# One greasy helix, one charged rim: designing a binder for GvpU

The target is the gas vesicle accessory protein GvpU from Acetobacter. The binder is a 64-residue minibinder made of three helices. Both chains are numbered from their first residue.

Target sequence: MPEDKVFNNDEDFFLQNIVKLSNKFGVGFDITLLVSGVMVSGTLISGRDYYEGQGDVFLKLSKQEDSIEKTLGEFWKGFSAIYDAEENENITLEDVPAPAYIHLSNAQIVSGITITPQPPIAFWRGKISSVDGFFIGRVSPGAG
Starting binder: DEYVEQMREKMERLAKVLRRALNDDDDDDDDRAFLRVLFDFVSFLYDLANKDADAFEEFLKAQI

Folding the sequences together gives this model.
């Protein structure tokens, strides 16, 4: 029976594979996600770049050894290594683990005509299974 | 294993700094509540890594 291979419609197959490419090769582009009735608009990044980047944000706030900011930054950056297997040159894209999460940089929430915050959220993380739809491209304020 | 040990050290250091901050009475209630949640989370992961390294590795894989 094809039930062993029944597609799970809770997760967008094309979005999952776009994220796989990002995690393995570091490719990125502007994307907008429909999540819980609002749009989240930003630049697709790899999971490694998310953890390294968010960690760097915390580290830049640090003023001394053993500050909360420094230790939180180091803790966050520590998670980036979960993506080491994806970057292994000896595995193919087919063998890359199916991701559960999608990461954006410079993210903004779009609700009606309102796009916030300014400046954008540096790094954003969400579940692929929570995305109801997406399109390639970033929503921007109307042309002035 | 080497990665698990490195994460354990990072978690221990963060938990220590957070506990010290939670003992500081200069923080407002919202900041203290956030620090408590973060401390509880890091402490849970640290305990998991110490008690069941395989479960900790499965947790890490689930974050992909």
């Amino acid at each position: 029976m094809p039930e062993d291979k029944v597609f799970n419609n809770d997760e967008d197959f094309f979005l999952q594979n776009i994220v796989k490419l990002s995690n393995k090769f570091g490719v990125g582009f502007d994307i907008t996600l429909l999540v819980s009735g609002v749009m989240v608009s930003g630049t697709l990044i790899s999971g490694r770049d998310y953890y390294e980047g968010q960690g760097d944000v915390f580290l830049k706030l640090s003023k001394q050894e053993d500050s909360i900011e420094k230790t939180l930054g180091e803790f966050w950056k520590g998670f980036s290594a979960i993506y080491d297997a994806e970057e292994n040159e000896n595995i193919t894209l087919e063998d890359v683990p199916a991701p559960a999460y999608i990461h954006l940089s410079n993210a903004q929430i779009v609700s009606g005509i309102t796009i916030t915050p300014q400046p954008p959220i540096a790094f954003w993380r969400g579940k692929i299974s929570s995305v109801d739809g997406f399109f390639i491209g970033r929503v921007s304020p109307g042309a002035g | 294993d080497e990665y698990v040990e490195q994460m354990r050290e990072k978690m221990e250091r963060l938990a220590k700094v957070l506990r010290r901050a939670l003992n500081d009475d200069d923080d407002d209630d919202d900041d203290r509540a956030f620090l408590r949640v973060l401390f509880d989370f890091v402490s849970f992961l640290y305990d998991l890594a110490n008690k069941d390294a395989d479960a900790f590795e499965e947790f890490l894989k689930a974050q992909i």

The site sets a mixed chemical problem. Much of it is a target helix surface that is greasy and uneven: the rings of F75 and F79 stand beside small residues such as G78 and A81, with I82 further along. Around this surface lie acidic side chains, D66, E74 and E86, and a nearby strand carries R125. A binder has to decide where to be oily, where to be charged and how large each side chain can be.

The starting binder lays helix 1 along the target helix. Y3, M7, K10, M11, L14, V17 and L18 all touch it, and R13 pairs with E74. Helix 3 and the tail after it, from F59 to I64, cover F79, I82 and Y83.

A structure prediction model produced every pose and every binding outcome described here; nothing was measured. Each step tests one or two swaps on the reference, meaning the best design so far. Try to answer each question before reading on.

## 1. R13G + I64L

Q: True or false: compared with the reference, R13G + I64L changes binding to the target very little?

A: False; binding is predicted to deteriorate. On helix 1, R13 lies against the target's T71 and forms a salt bridge with E74, while G13 has no lasting contact. In the tail, L64 keeps I82, Y83 and the backbone hydrogen bond to Y83, but trades E86 and P99 for P97. The whole pose shifts, and Y3 loses its hydrogen bond to the backbone of G78. A likely factor is that glycine has no side chain to answer the acidic E74, though the two swaps can't be separated. The starting design remains the reference.

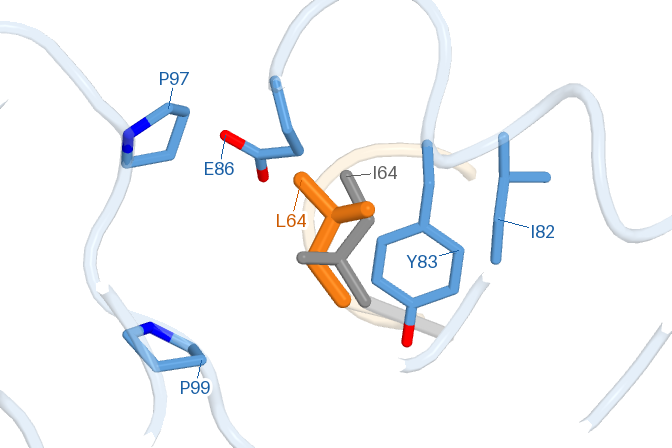
Close-up of I64L, with the old side chain in gray, the new one in orange and target residues I82, Y83, E86, P97 and P99 in blue. Throughout, dashed lines are the polar contacts of just the one model drawn; some don't hold up in repeat predictions, and the text doesn't count them.

## 2. M7R + R13W

Q: How would M7R + R13W change the binder's engagement with the target?

A: It is predicted to weaken engagement severely. Both residues sit on helix 1. M7 rests on F75, G78 and F79 in the middle of the greasy surface, and R13 holds its salt bridge with E74. With both replaced, the model no longer settles on a trustworthy pose, so there are no new contacts to read. The swaps put a positive charge among oily residues and remove another from beside an acid, which probably hurts, but how much each contributes is unknown. The reference does not change.

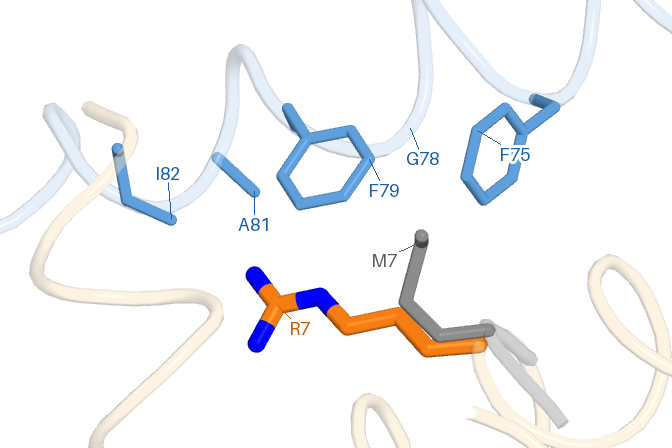
Close-up of M7R, the variant laid onto the earlier design's pose, with target residues F75, G78, F79, A81 and I82.

## 3. V17I

Q: Weaker or stronger: the binder with V17I?

A: Weaker, by prediction. V17, further along helix 1, touches the target's D66, I68 and T71. I17 is just as oily but slightly larger, and it keeps only T71. The extra bulk may fit poorly here. This swap was made alone, so the loss belongs to it. The starting design is still the reference.

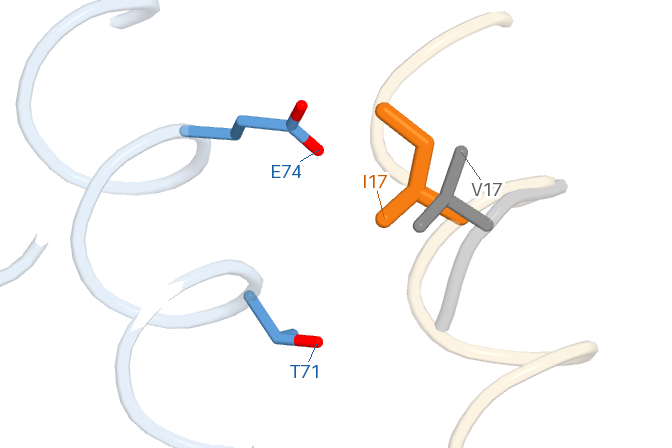
Close-up of V17I, the old binder laid onto the new pose, with target residues T71 and E74.

## 4. L35Y + I64K

Q: True or false: compared with the reference, L35Y + I64K changes binding to the target very little?

A: False; binding is predicted to improve. On helix 2, L35 makes only marginal contact with the target's I68, whereas Y35 lies firmly against it. In the tail, I64 leans on I82, Y83, E86 and P99. K64 gives up P99 but keeps the other three, and its side chain adds a salt bridge with E86 and a hydrogen bond to the backbone of I82. Its own backbone now bonds with the backbones of A100 and Y101 instead of Y83. Q63 loses its backbone bond to Y83, and L38 gains contact with L72. A positive side chain beside the acidic E86 is a plausible source of the gain, but the tyrosine arrived with it and may share the credit. Both swaps are carried forward in the new reference.

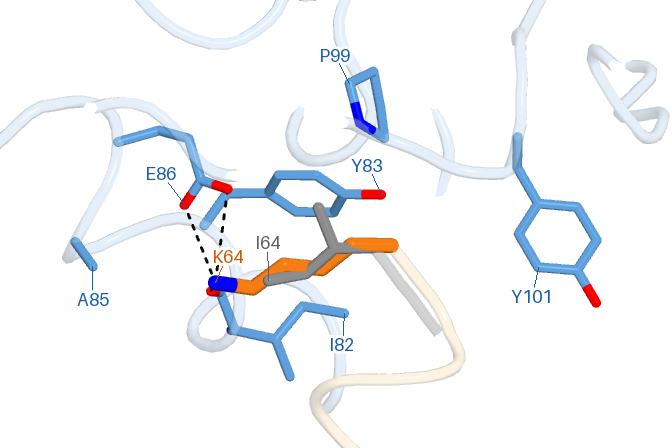
Close-up of I64K, with target residues I82, Y83, A85, E86, P99 and Y101.

## 5. V42W + K64M

Q: How would V42W + K64M change the binder's engagement with the target?

A: It is predicted to weaken engagement severely. V42, on helix 2, touches the target's F75, and K64 holds the tail through E86 and the backbone of I82. With W42 and M64 in place, the model gives no pose reliable enough to interpret. Methionine has no charge, so it can't replace the salt bridge with E86, and tryptophan is far larger than valine. Either change could be to blame, and this step can't say which. The reference keeps V42 and K64.

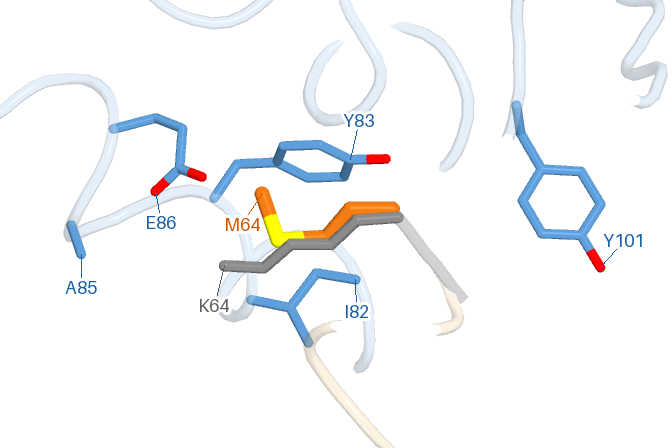
Close-up of K64M, with target residues I82, Y83, A85, E86 and Y101.

## 6. L60M

Q: Weaker or stronger: the binder with L60M?

A: Neither; predicted binding is about the same. L60, on helix 3, sits against the target's F79 and I82, and M60 touches the same pair. Leucine and methionine are both oily and similar in size, which probably explains the tie. There are small changes elsewhere: Y3 loses its bond to the backbone of G78, F59 leaves F79, Q63 lets go of R125, and L45 reaches F79. The reference keeps L60.

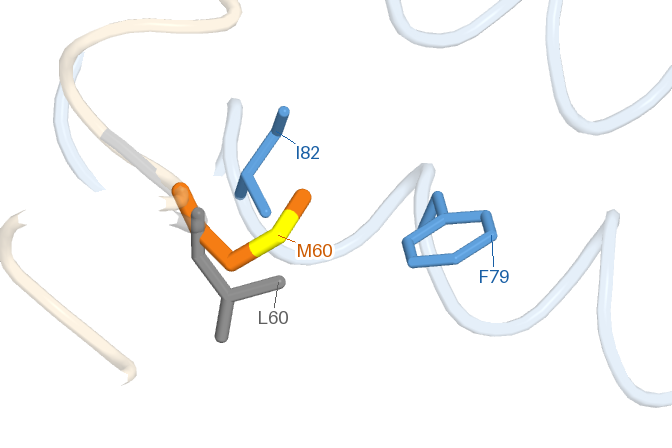
Close-up of L60M, with target residues F79 and I82.

## 7. L14F

Q: True or false: compared with the reference, L14F changes binding to the target very little?

A: True, as far as the model can tell. L14, on the inner face of helix 1, touches the target's T71, L72 and F75, and F14 touches the same three. An oily side chain has replaced an oily side chain, so a similar result is reasonable. Around it, Y3 again loses its hydrogen bond, K10 leaves F75 and L38 leaves L72, while V17 gains T71 and L45 gains F75. The reference keeps L14.

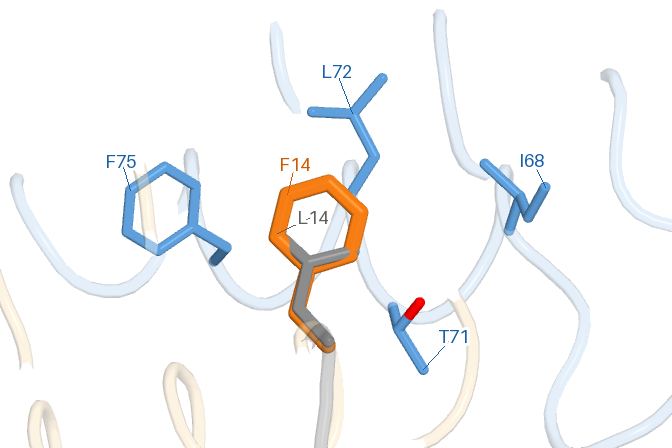
Close-up of L14F, with target residues I68, T71, L72 and F75.

## 8. E9K

Q: How would E9K change the binder's engagement with the target?

A: It is predicted to leave engagement essentially unchanged. E9 is on helix 1 but has no lasting contact with the target, and neither does K9. Even a full reversal of charge seems to matter little where no target residue is close. The reference keeps E9.

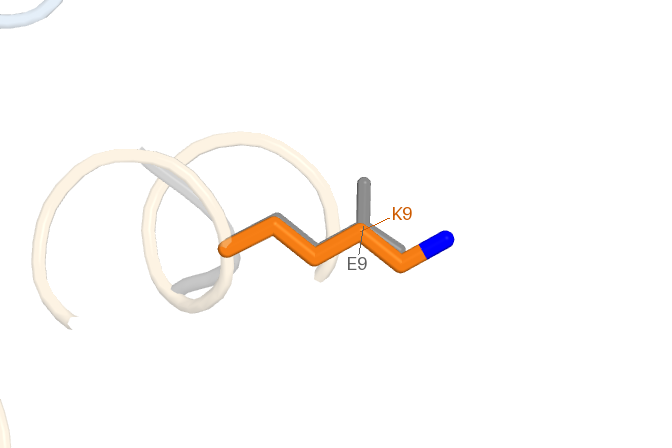
Close-up of E9K, where no target residue is close enough to be drawn.

## 9. L14Y

Q: Weaker or stronger: the binder with L14Y?

A: Much weaker, by prediction. L14 lies against T71, L72 and F75 on the target. With Y14, the model finds no pose it can trust. Phenylalanine was tolerated at this position in step 7, and tyrosine differs from it only by a hydroxyl group. The likely problem is therefore the added polar group rather than the ring. The reference keeps L14.

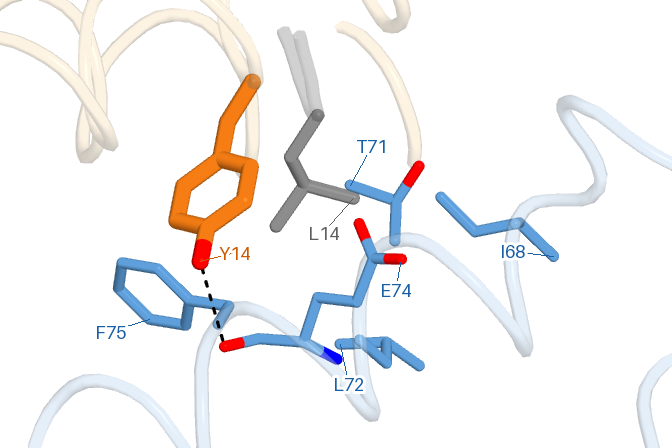
Close-up of L14Y, with target residues I68, T71, L72, E74 and F75.

## 10. Y3F + L14H

Q: True or false: compared with the reference, Y3F + L14H changes binding to the target very little?

A: False; binding is predicted to deteriorate sharply. Near the start of helix 1, F3 keeps Y3's contacts with A81 and I82 but loses the hydrogen bond to the backbone of G78. H14 gives up T71 and L72, keeps F75 and turns up beside E74. M7 loses F75 and G78, and K10 loses F75, though L18 gains T71, F34 gains I68 and Y35 bonds to the backbone of D66. Histidine is more polar than leucine, which may suit this oily spot badly, but this step alone doesn't divide the blame. The reference keeps Y3 and L14.

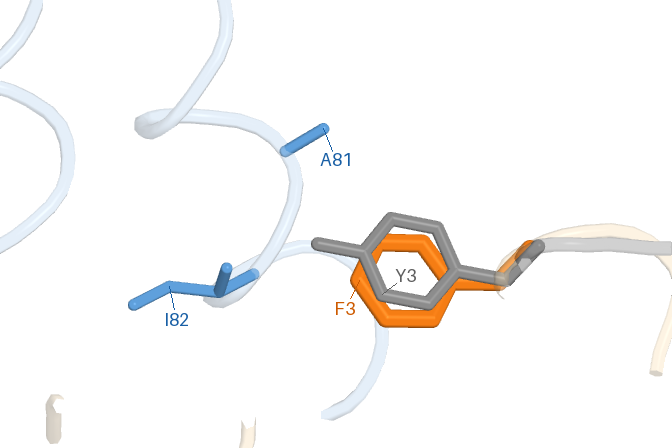
Close-up of Y3F, the old binder laid onto the new pose, with target residues A81 and I82.

## 11. Y3F

Q: How would Y3F, on its own, change the binder's engagement with the target?

A: It is predicted to strengthen engagement. F3 still rests on the target's A81 and I82, without the hydrogen bond to G78's backbone. L45 gains F75, while F59 loses F79, Q63 loses R125 and K64 no longer leans on E86. On a count of contacts this looks like a loss, so the contacts don't explain the gain. One possibility is that an oily ring is more at home here than one carrying a hydroxyl. The result also points to L14H as the harmful part of step 10. F3 joins the reference.

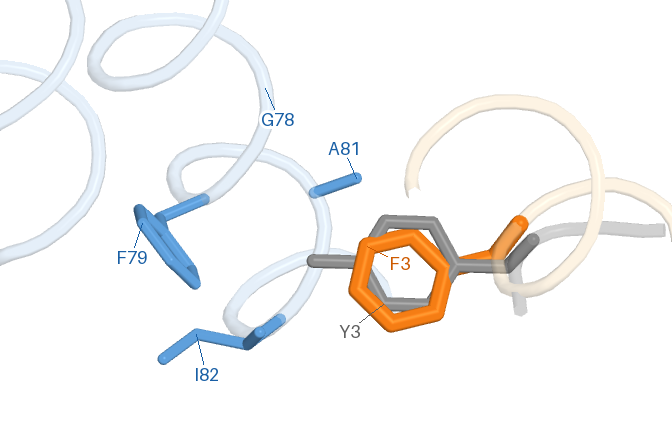
Close-up of Y3F, with target residues G78, F79, A81 and I82.

## 12. L14F

Q: Weaker or stronger: the binder with L14F, now that F3 is in place?

A: Stronger, by prediction. F14 touches T71, L72 and F75 on the target, exactly as L14 does. The same swap made little difference in step 7, when residue 3 was still tyrosine, so its value seems to depend on the surrounding design. The contact pattern doesn't show why. F14 joins the reference.

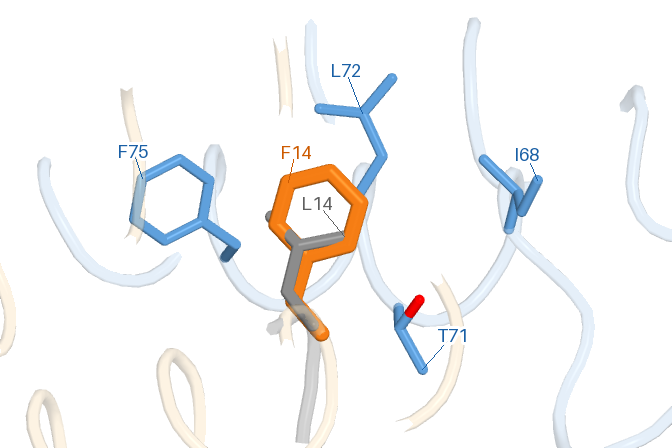
Close-up of L14F, with target residues I68, T71, L72 and F75.

## 13. M11F

Q: True or false: compared with the reference, M11F changes binding to the target very little?

A: False; binding is predicted to deteriorate sharply. M11, on helix 1, touches the target's F75, and F11 touches both F75 and F79. The new contact comes with losses nearby: M7 and L45 both leave F75, and V17 leaves D66, although K64 regains E86. A stiff ring may crowd the neighbors that share F75. The reference keeps M11.

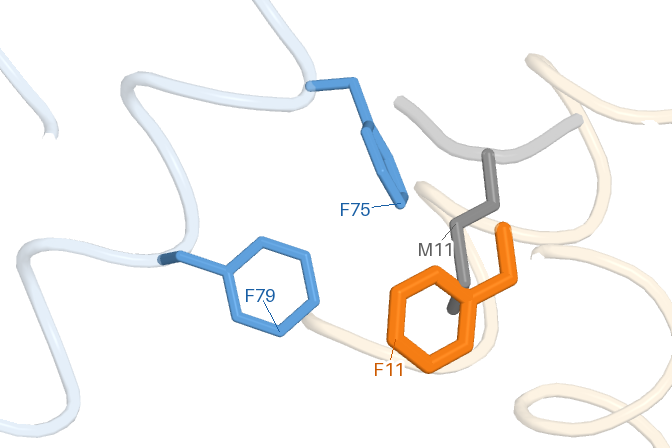
Close-up of M11F, with target residues F75 and F79.

## 14. K16R

Q: How would K16R change the binder's engagement with the target?

A: It is predicted to leave engagement about as it was. K16 is on helix 1 without any lasting contact with the target, and R16 is the same. Both carry a positive charge, so little changes chemically either. The reference keeps K16.

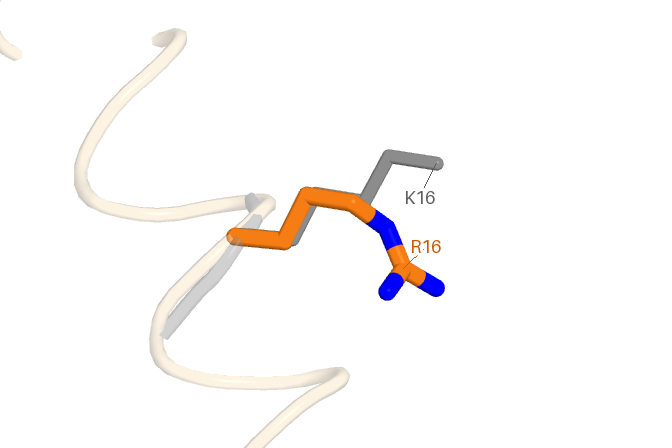
Close-up of K16R, where no target residue is close enough to be drawn.

## 15. F3M

Q: Weaker or stronger: the binder with F3M?

A: Weaker, by prediction. M3 keeps the contacts with the target's A81 and I82. F59 regains F79, Q63 regains its bond to R125 and K64 regains E86, while M7 loses F75. Methionine is oily but has no aromatic ring, and that may be what is missed. The reference keeps F3.

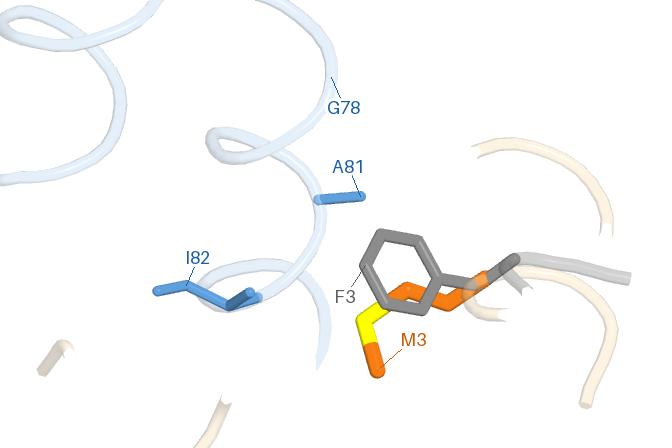
Close-up of F3M, with target residues G78, A81 and I82.

## 16. F14Y

Q: True or false: compared with the reference, F14Y changes binding to the target very little?

A: False; binding is predicted to deteriorate sharply. F14 covers T71, L72 and F75 on the target, and with Y14 the model again has no dependable pose. The only chemical change is an added hydroxyl, which suggests, as in step 9, that this oily spot doesn't accept it. The reference keeps F14.

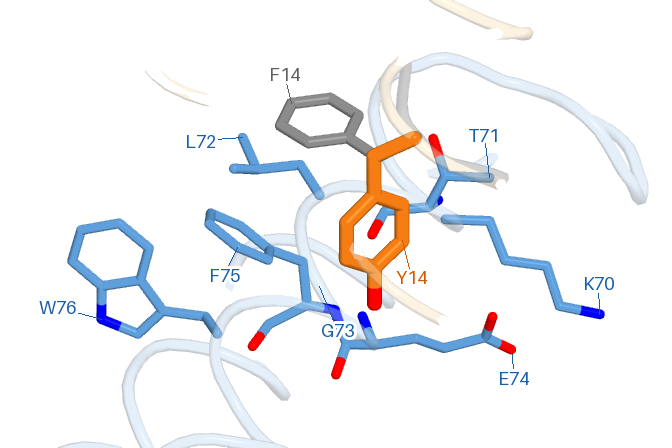
Close-up of F14Y, the variant laid onto the earlier design's pose, with target residues K70, T71, L72, G73, E74, F75 and W76.

## The best design

The reference after step 12 is the overall best. It carries Y3F, L14F, L35Y and I64K, and is predicted to bind far better than the starting design.

Final binder: DEFVEQMREKMERFAKVLRRALNDDDDDDDDRAFYRVLFDFVSFLYDLANKDADAFEEFLKAQK

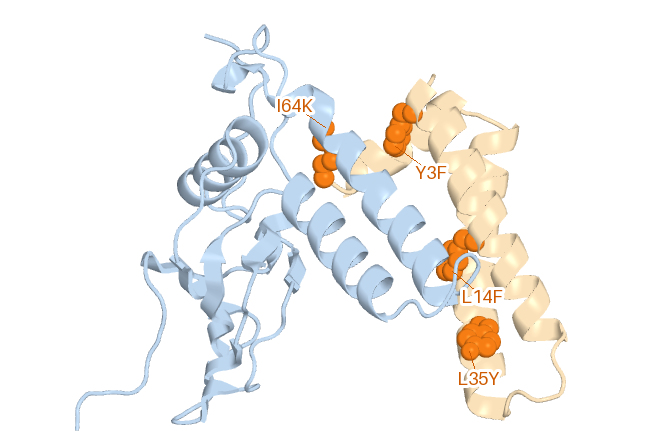
The whole final complex, with the target in pale blue, the binder in pale orange and the side chains that differ from the start as orange spheres.

## What this target wants from a binder

The predictions favor an oily helix 1 fitted closely to the target's F75, G78, A81 and I82. Position 14 is the most sharply tested: it wants an oily side chain, with phenylalanine best once F3 is present, and tyrosine fails there in both settings. Histidine very probably fails too. Position 3 favors phenylalanine over both tyrosine and methionine.

Size matters as much as oiliness. Position 17 prefers valine to isoleucine, and position 11 prefers methionine to phenylalanine, even though the larger ring touches more of the target. Position 60 accepts leucine or methionine.

Charge appears to belong at the rim. Keeping R13 near E74 and D66, and K64 near E86, is sensible, but every swap at these two positions came with another, so the support is indirect. The same doubt covers Y35 against I68, and the warnings against arginine at position 7 and tryptophan at position 42. Positions 9 and 16 touch nothing on the target, and the swaps tried there hardly mattered.

Above all, avoid adding polar groups to the oily center, and don't judge a swap by its number of contacts alone.